# Mutations at an antibody interface with a DUF1659 protein

The target is the DUF1659 domain-containing protein of Desulfitobacterium hafniense.

Target sequence (residues cited without a prefix): MTVISTPLVTEMILRYQTGMVNGSPVIRQKSISWLKTDTADEDIYEVAVALFELLDYPLISVTRNNRFELIEE

Starting Fv (heavy chain H: and light chain L:, each numbered sequentially): VH: QVQLQETGGGLVQPGGSMKISCVTSGFDLRKYWMSWVRQSPGKGLEWVAEIRSRRRGYTTYYAPSVKGRFTVSRDDSQNMVYLQMNNLRAEDTGIYYCAQTIPLIHLMAYWGQGTTVTVSS VL: DIVLTQTPLTLPVSPGQRATISCRASQSLLKRNLDHLNWYQQKPGQPPKLLVHADFGPVSGVPARFSGSGSGTDFTLTIHPVEPEDFATYYCQQTLEYPFTFGGGTKLEIK

Predicted structure:
Amino acid sequence: MTVISTPLVTEMILRYQTGMVNGSPVIRQKSISWLKTDTADEDIYEVAVALFELLDYPLISVTRNNRFELIEE
Amino acid sequence: QVQLQETGGGLVQPGGSMKISCVTSGFDLRKYWMSWVRQSPGKGLEWVAEIRSRRRGYTTYYAPSVKGRFTVSRDDSQNMVYLQMNNLRAEDTGIYYCAQTIPLIHLMAYWGQGTTVTVSS
Amino acid sequence: DIVLTQTPLTLPVSPGQRATISCRASQSLLKRNLDHLNWYQQKPGQPPKLLVHADFGPVSGVPARFSGSGSGTDFTLTIHPVEPEDFATYYCQQTLEYPFTFGGGTKLEIK
Repeated sequence: MTVISTPLVTEMILRYQTGMVNGSPVIRQKSISWLKTDTADEDIYEVAVALFELLDYPLISVTRNNRFELIEE
Repeated sequence: QVQLQETGGGLVQPGGSMKISCVTSGFDLRKYWMSWVRQSPGKGLEWVAEIRSRRRGYTTYYAPSVKGRFTVSRDDSQNMVYLQMNNLRAEDTGIYYCAQTIPLIHLMAYWGQGTTVTVSS
Repeated sequence: DIVLTQTPLTLPVSPGQRATISCRASQSLLKRNLDHLNWYQQKPGQPPKLLVHADFGPVSGVPARFSGSGSGTDFTLTIHPVEPEDFATYYCQQTLEYPFTFGGGTKLEIK
């Protein structure tokens, strides 16, 4: 039996700070879910940095999520 | 601090050719995609072309109205983007802008002042 | 090609009032929870200036009186209160698919 993993979805998840409430940061999260599954990590990171320099929000984290389907060949 | 400056526009006859340039500074051109957008009174704003970064193989994309006639290129070492325009038509008349484009999301963050191309007999 | 229809073409307002500019797309610009629409401001003799992204909001340096709203096919740019420096032409733009297209513009004028 041979099982292969087939890429289905690649998304980047951006967490960033939009303000403060009572000394605690207000964190928002946005996903960009239409990425090609072969998108390089460097592309994702550079986009996140460029975008958040433009928006002037502190970028907290950039996360890549990949989803695969496991199929018997 | 991001600066974009288009040059090379002018008067050209129909069927002629012209190459315009975009000089960039204040950012690392290697990390960005670059776009050309033109503006005319009759057609408003019209996206013309996009050239991607080296990591994306310098792949190019064109609006249907210019495909086959225009060629976008770049020289990252000199901070230059170019648009070669061949077989020009009256409807190509307009102000041509280059724009710093954030990869993947196609966000045209900063634009130059534009250079005017006039196609007229 | 995705067609963007802006209304009105000309919007006379007095300083201090609210301006509401509409952009309607010929198909949904919402893909996987993100709206692919941008707003630009253009003053005479100047290039367009990126103002608002539909999902990420105003870019750095844009005054709080500018806000974008809407999703899918119907988008609105609101300016409240309108200031003298806001009299300009405003464009929407889609970046969902090539060729990227712009609306026809809305000219904000002194009433």

All structures, and all verdicts on whether a mutation helps, harms or maintains binding, come from computation rather than measurement.

## 1. H:Leu104 to Met and L:Arg32 to Asn

Mutating H:Leu104 to Met and L:Arg32 to Asn is computed to be favorable, and both are carried forward. In CDR-H3, the methionine keeps Val47 and exchanges Leu35 and Asp43 for Trp34. In CDR-L1, L:Asn32 adds a hydrogen bond between its backbone and that of Ser33, while neighboring L:Asn33 gains hydrogen bonds to Lys30 and Ser31. Closer pairing with this target strand may explain the gain, although neither mutation is tested alone.

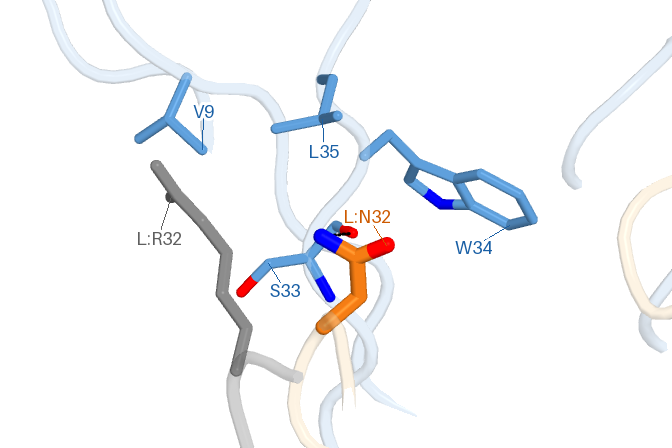
L:Arg32 (gray) to Asn (orange), with target residues Ser33, Trp34 and Leu35 in blue. Here and below, any dashes link polar atoms that lie close in one sampled model; the discussion ignores those that don't recur across predictions.

## 2. H:Pro103 to Lys

With H:Pro103 mutated to Lys, the variant is predicted to bind better and becomes the best design so far. The CDR-H3 proline only grazes Val47, whereas lysine lies against it and forms salt bridges with Asp43 and Glu46. A long aliphatic stem ending in a positive charge appears well matched to this acidic helix.

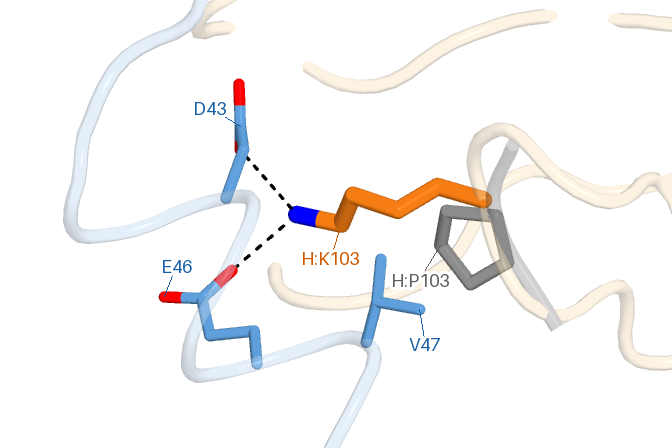
H:Pro103 to Lys, beside Asp43, Glu46 and Val47.

## 3. H:Ile102 to Val and L:Ser60 to Thr

Changing H:Ile102 to Val and L:Ser60 to Thr leaves predicted binding about the same, so neither is kept. Valine still reaches Val47 and Ala50. In CDR-L2, threonine adds hydrogen bonds to the backbone of Leu54 and Leu55, but H:Leu107 loses Leu54, and these changes may cancel.

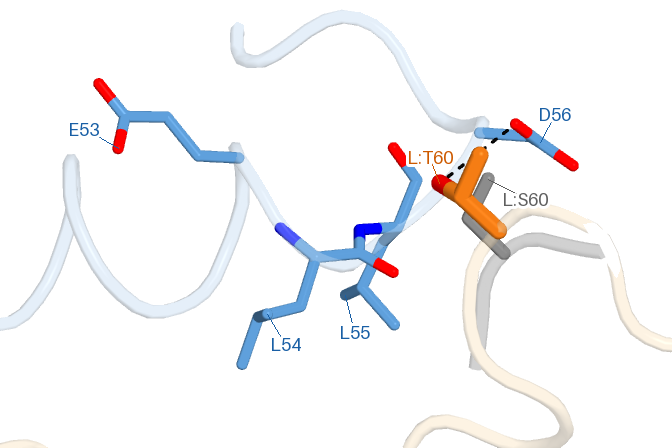
L:Ser60 to Thr, near Leu54, Leu55 and Asp56.

## 4. H:Ile105 to Ala

H:Ile105 to Ala is disfavored by the calculation. The CDR-H3 isoleucine spans Trp34 and Leu51, while alanine reaches only Trp34, and CDR-L1 loses backbone hydrogen bonds to Lys30 and Ser33. Hydrophobic bulk here probably both covers Leu51 and steadies the surrounding interface.

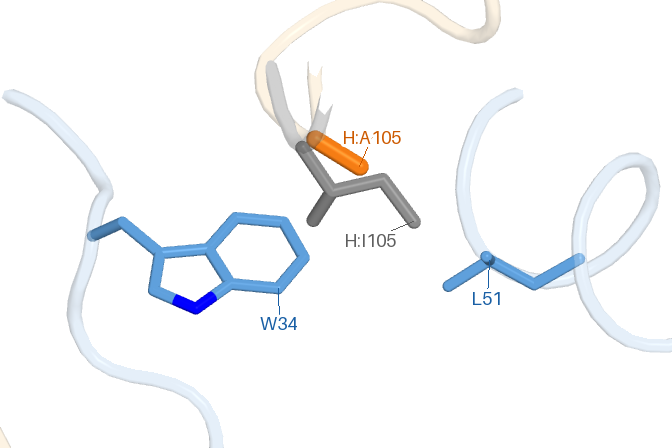
H:Ile105 to Ala, with Trp34 and Leu51.

## 5. H:Met104 to Val and H:Leu107 to Phe

For H:Met104 to Val with H:Leu107 to Phe, the predicted effect is negative. Methionine contacts Trp34, Thr39, Asp43, Ile44 and Val47, of which the shorter valine retains only Val47. Further along CDR-H3, phenylalanine meets Leu51 instead of Leu54. Either the lost reach or the bulkier ring could be responsible.

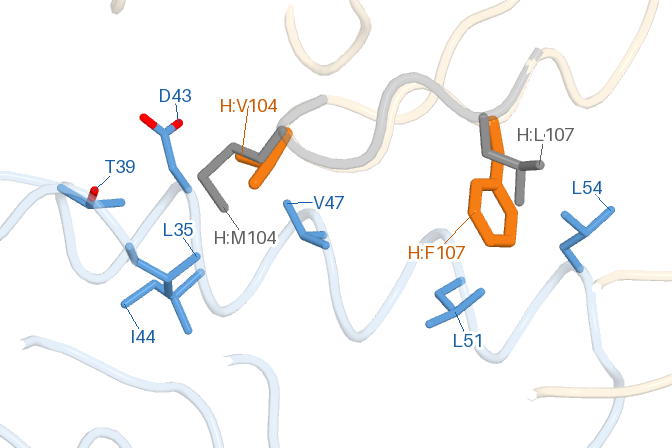
H:Met104 to Val and H:Leu107 to Phe, among Thr39, Asp43, Val47, Leu51 and Leu54.

## 6. H:Lys103 to Leu and L:Asn33 to Tyr

The variant carrying H:Lys103 to Leu and L:Asn33 to Tyr is predicted to bind worse. Leucine stays against the helix but cannot form the salt bridges to Asp43 and Glu46. Tyrosine gives up the hydrogen bonds to Lys30 and Ser31 and merely brushes Ser33. Both polar losses plausibly contribute.

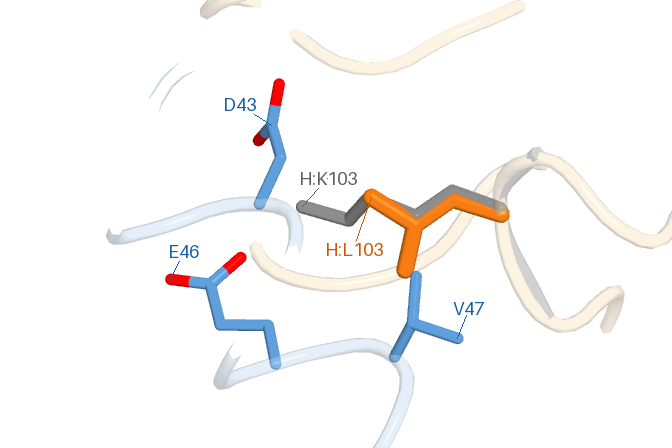
H:Lys103 to Leu, facing Asp43, Glu46 and Val47.

## 7. H:Arg56 to Tyr

H:Arg56 to Tyr is computed to be roughly neutral and is not adopted. This CDR-H2 position trades its salt bridge with Asp43 for a simple contact. The charge may be dispensable because H:Arg55 and H:Lys103 already pair with that aspartate.

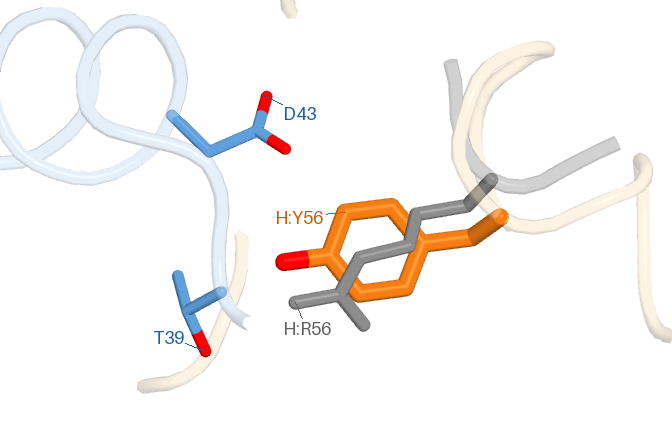
H:Arg56 to Tyr, near Thr39 and Asp43.

## 8. H:Leu107 to Ala and H:Tyr110 to Glu

Together, H:Leu107 to Ala and H:Tyr110 to Glu are computed to be unfavorable. Both original CDR-H3 side chains rest against Leu54, and neither replacement stays in contact with the target. A small residue and a charged one presumably leave this hydrophobic leucine less buried.

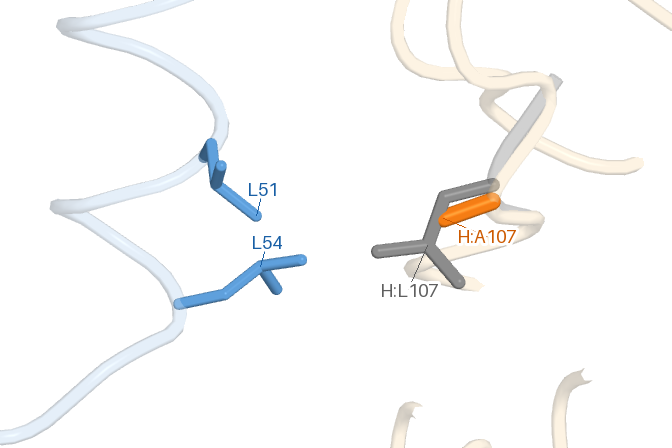
H:Leu107 to Ala, with Leu51 and Leu54.

## 9. H:Arg56 to Pro and H:Tyr110 to Phe

Predicted binding is essentially unchanged by H:Arg56 to Pro with H:Tyr110 to Phe, and the pair is set aside. Proline forfeits the Asp43 salt bridge, again suggesting that it matters little. Phenylalanine preserves the Leu54 contact, which seems not to require the tyrosine hydroxyl.

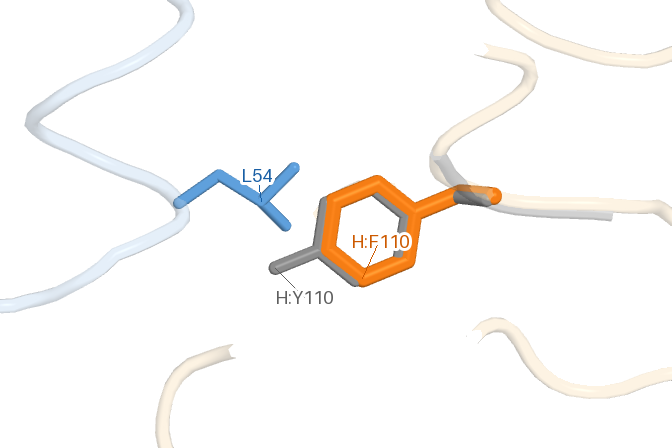
H:Tyr110 to Phe, next to Leu54.

## 10. H:Lys31 to Tyr and L:Ser60 to Val

The calculation is largely indifferent to H:Lys31 to Tyr with L:Ser60 to Val, so the best design so far stands. In CDR-H1, tyrosine touches Glu46 as lysine does. Valine loses the serine's hydrogen bond to Asp56 but keeps the main-chain bond to Leu54, which needs no hydroxyl.

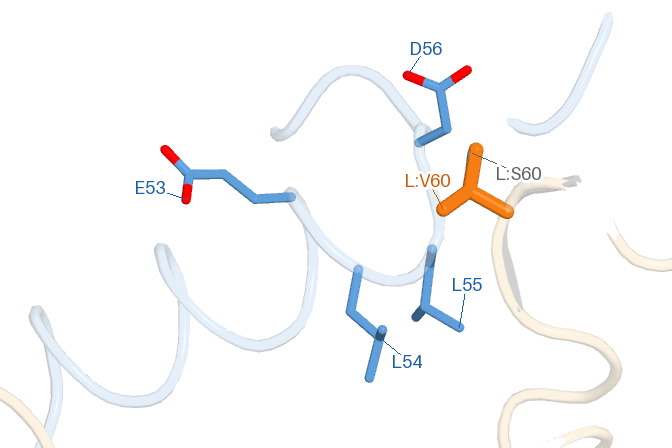
L:Ser60 to Val, beside Leu54, Leu55 and Asp56.

## 11. H:Lys31 to Arg and L:Gly57 to Ile

Combining H:Lys31 to Arg with L:Gly57 to Ile has a strongly negative predicted effect. Arginine maintains the Glu46 contact. The CDR-L2 glycine scarcely reaches Leu55, whereas isoleucine engages Tyr16, Phe52, Leu55 and Tyr57. Elsewhere, H:Arg55 loses its Glu46 salt bridge and H:Ile102 loses Val47. The added bulk may displace the binder, though the contacts do not clearly explain so large a penalty.

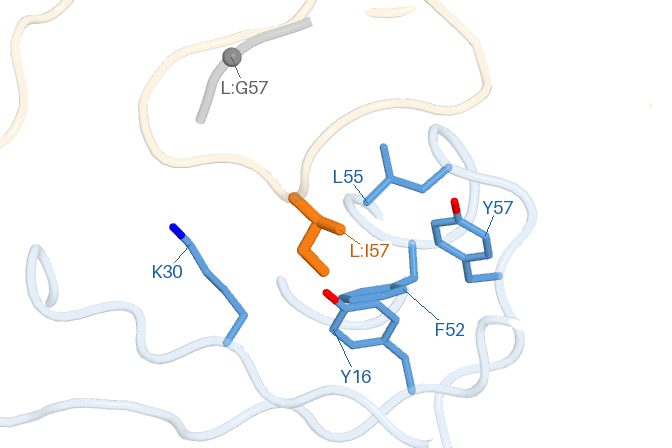
L:Gly57 to Ile, with the old binder superimposed on the new pose, near Tyr16, Phe52, Leu55 and Tyr57.

## 12. L:Asn33 to Trp and L:Phe56 to Ile

L:Asn33 to Trp with L:Phe56 to Ile is predicted to bind far worse. Tryptophan, like tyrosine earlier, loses the hydrogen bonds to Lys30 and Ser31. In CDR-L2, phenylalanine nestles among Leu14, Lys30, Ile32, Leu51, Phe52 and Leu55, but isoleucine retains only Leu51 and Leu55. It probably underfills this hollow between strands and helix, compounding the polar loss.

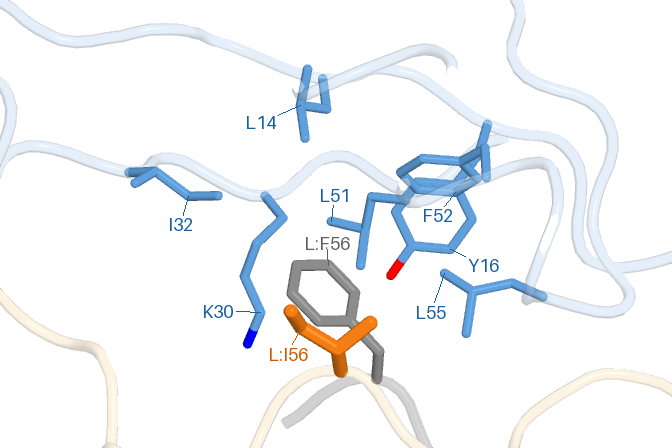
L:Phe56 to Ile, among Leu14, Lys30, Ile32, Leu51, Phe52 and Leu55.

## 13. H:Tyr32 to Trp and H:Lys103 to Glu

The calculation strongly disfavors H:Tyr32 to Trp with H:Lys103 to Glu. In CDR-H1, either ring sits against Ala50. Glutamate, however, removes the salt bridges and brings a negative charge close to Asp43. Charge reversal is the likelier cause, although a cost from tryptophan cannot be excluded.

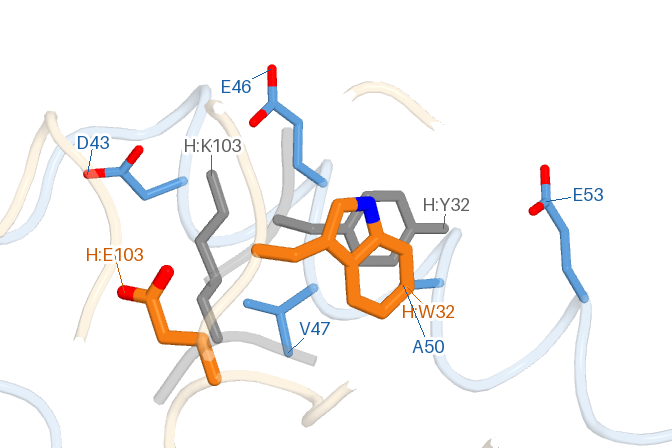
H:Lys103 to Glu and H:Tyr32 to Trp, with Asp43, Glu46, Val47 and Ala50.

## 14. H:Tyr32 to Phe and L:Leu30 to Tyr

The predicted effect of H:Tyr32 to Phe with L:Leu30 to Tyr is positive, making this the best design so far. Phenylalanine keeps the Ala50 contact, and neither L:Leu30 nor L:Tyr30 in CDR-L1 steadily touches the target, so direct contacts do not explain the gain. It may be indirect, since L:Asn32 gains a hydrogen bond to the Trp34 backbone and H:Met104 shifts from Trp34 to Leu35.

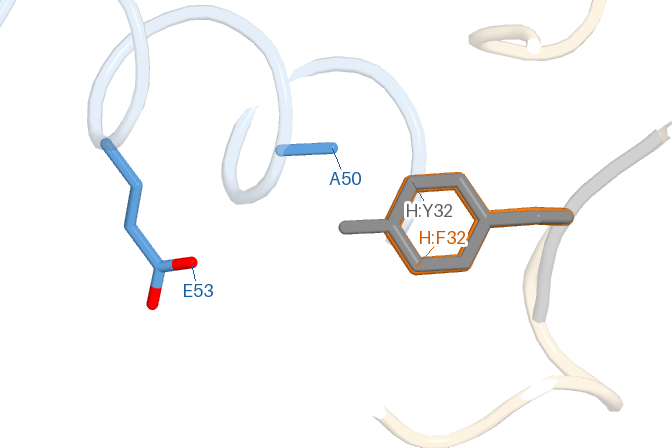
H:Tyr32 to Phe, near Ala50 and Glu53.

## 15. H:Lys103 to Arg and L:Gly57 to Met

Mutating H:Lys103 to Arg and L:Gly57 to Met is computed to be unfavorable. Arginine reproduces the lysine's salt bridges. Methionine only skims Leu55 and Tyr57, while adjacent L:Phe56 loses Phe52. Enlarging the glycine may again be disruptive, but the arginine could also contribute.

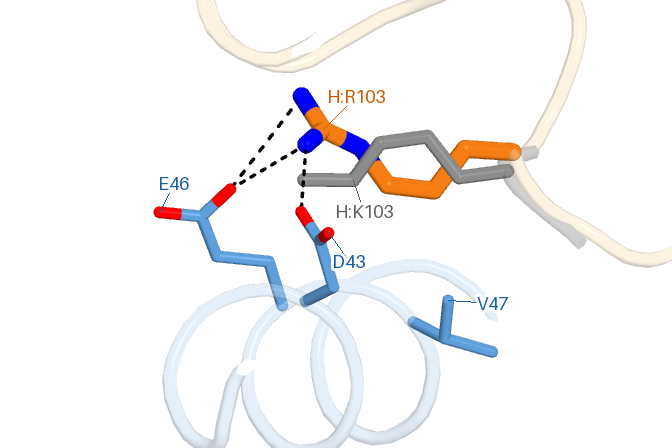
H:Lys103 to Arg, beside Asp43, Glu46 and Val47.

## The resulting design

Variant 14 is the best overall and is predicted to bind far better than the starting Fv. It carries H:Tyr32 to Phe, H:Pro103 to Lys, H:Leu104 to Met, L:Leu30 to Tyr and L:Arg32 to Asn.

Final sequence: VH: QVQLQETGGGLVQPGGSMKISCVTSGFDLRKFWMSWVRQSPGKGLEWVAEIRSRRRGYTTYYAPSVKGRFTVSRDDSQNMVYLQMNNLRAEDTGIYYCAQTIKMIHLMAYWGQGTTVTVSS VL: DIVLTQTPLTLPVSPGQRATISCRASQSLYKNNLDHLNWYQQKPGQPPKLLVHADFGPVSGVPARFSGSGSGTDFTLTIHPVEPEDFATYYCQQTLEYPFTFGGGTKLEIK

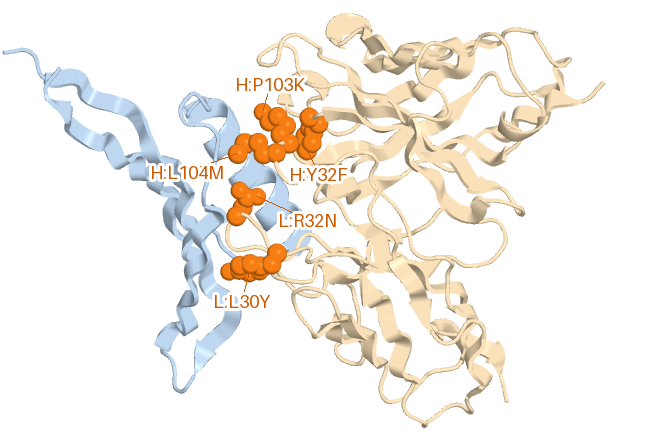
The final complex, with the target pale blue, the binder pale orange and side chains that differ from the start as orange spheres.

The predictions favor a positive charge, as in H:Lys103, facing Asp43 and Glu46, and a substantial hydrophobic side chain, as in H:Ile105, over Leu51. Single mutations support both preferences. Paired mutations suggest, less firmly, a long flexible H:Met104, nonpolar cover for Leu54 from H:Leu107 and the ring of H:Tyr110, an aromatic L:Phe56 between strands and helix, and compact polar L:Asn32 and L:Asn33 bonding along the Lys30 to Ser33 strand.

H:Lys31, H:Arg56, H:Ile102 and L:Ser60 appear to tolerate the replacements tried. The calculations disfavor variants that remove or reverse the charge of H:Lys103, shorten the side chains of H:Met104, H:Ile105, H:Leu107 or L:Phe56, or place bulky residues at L:Asn33 or L:Gly57.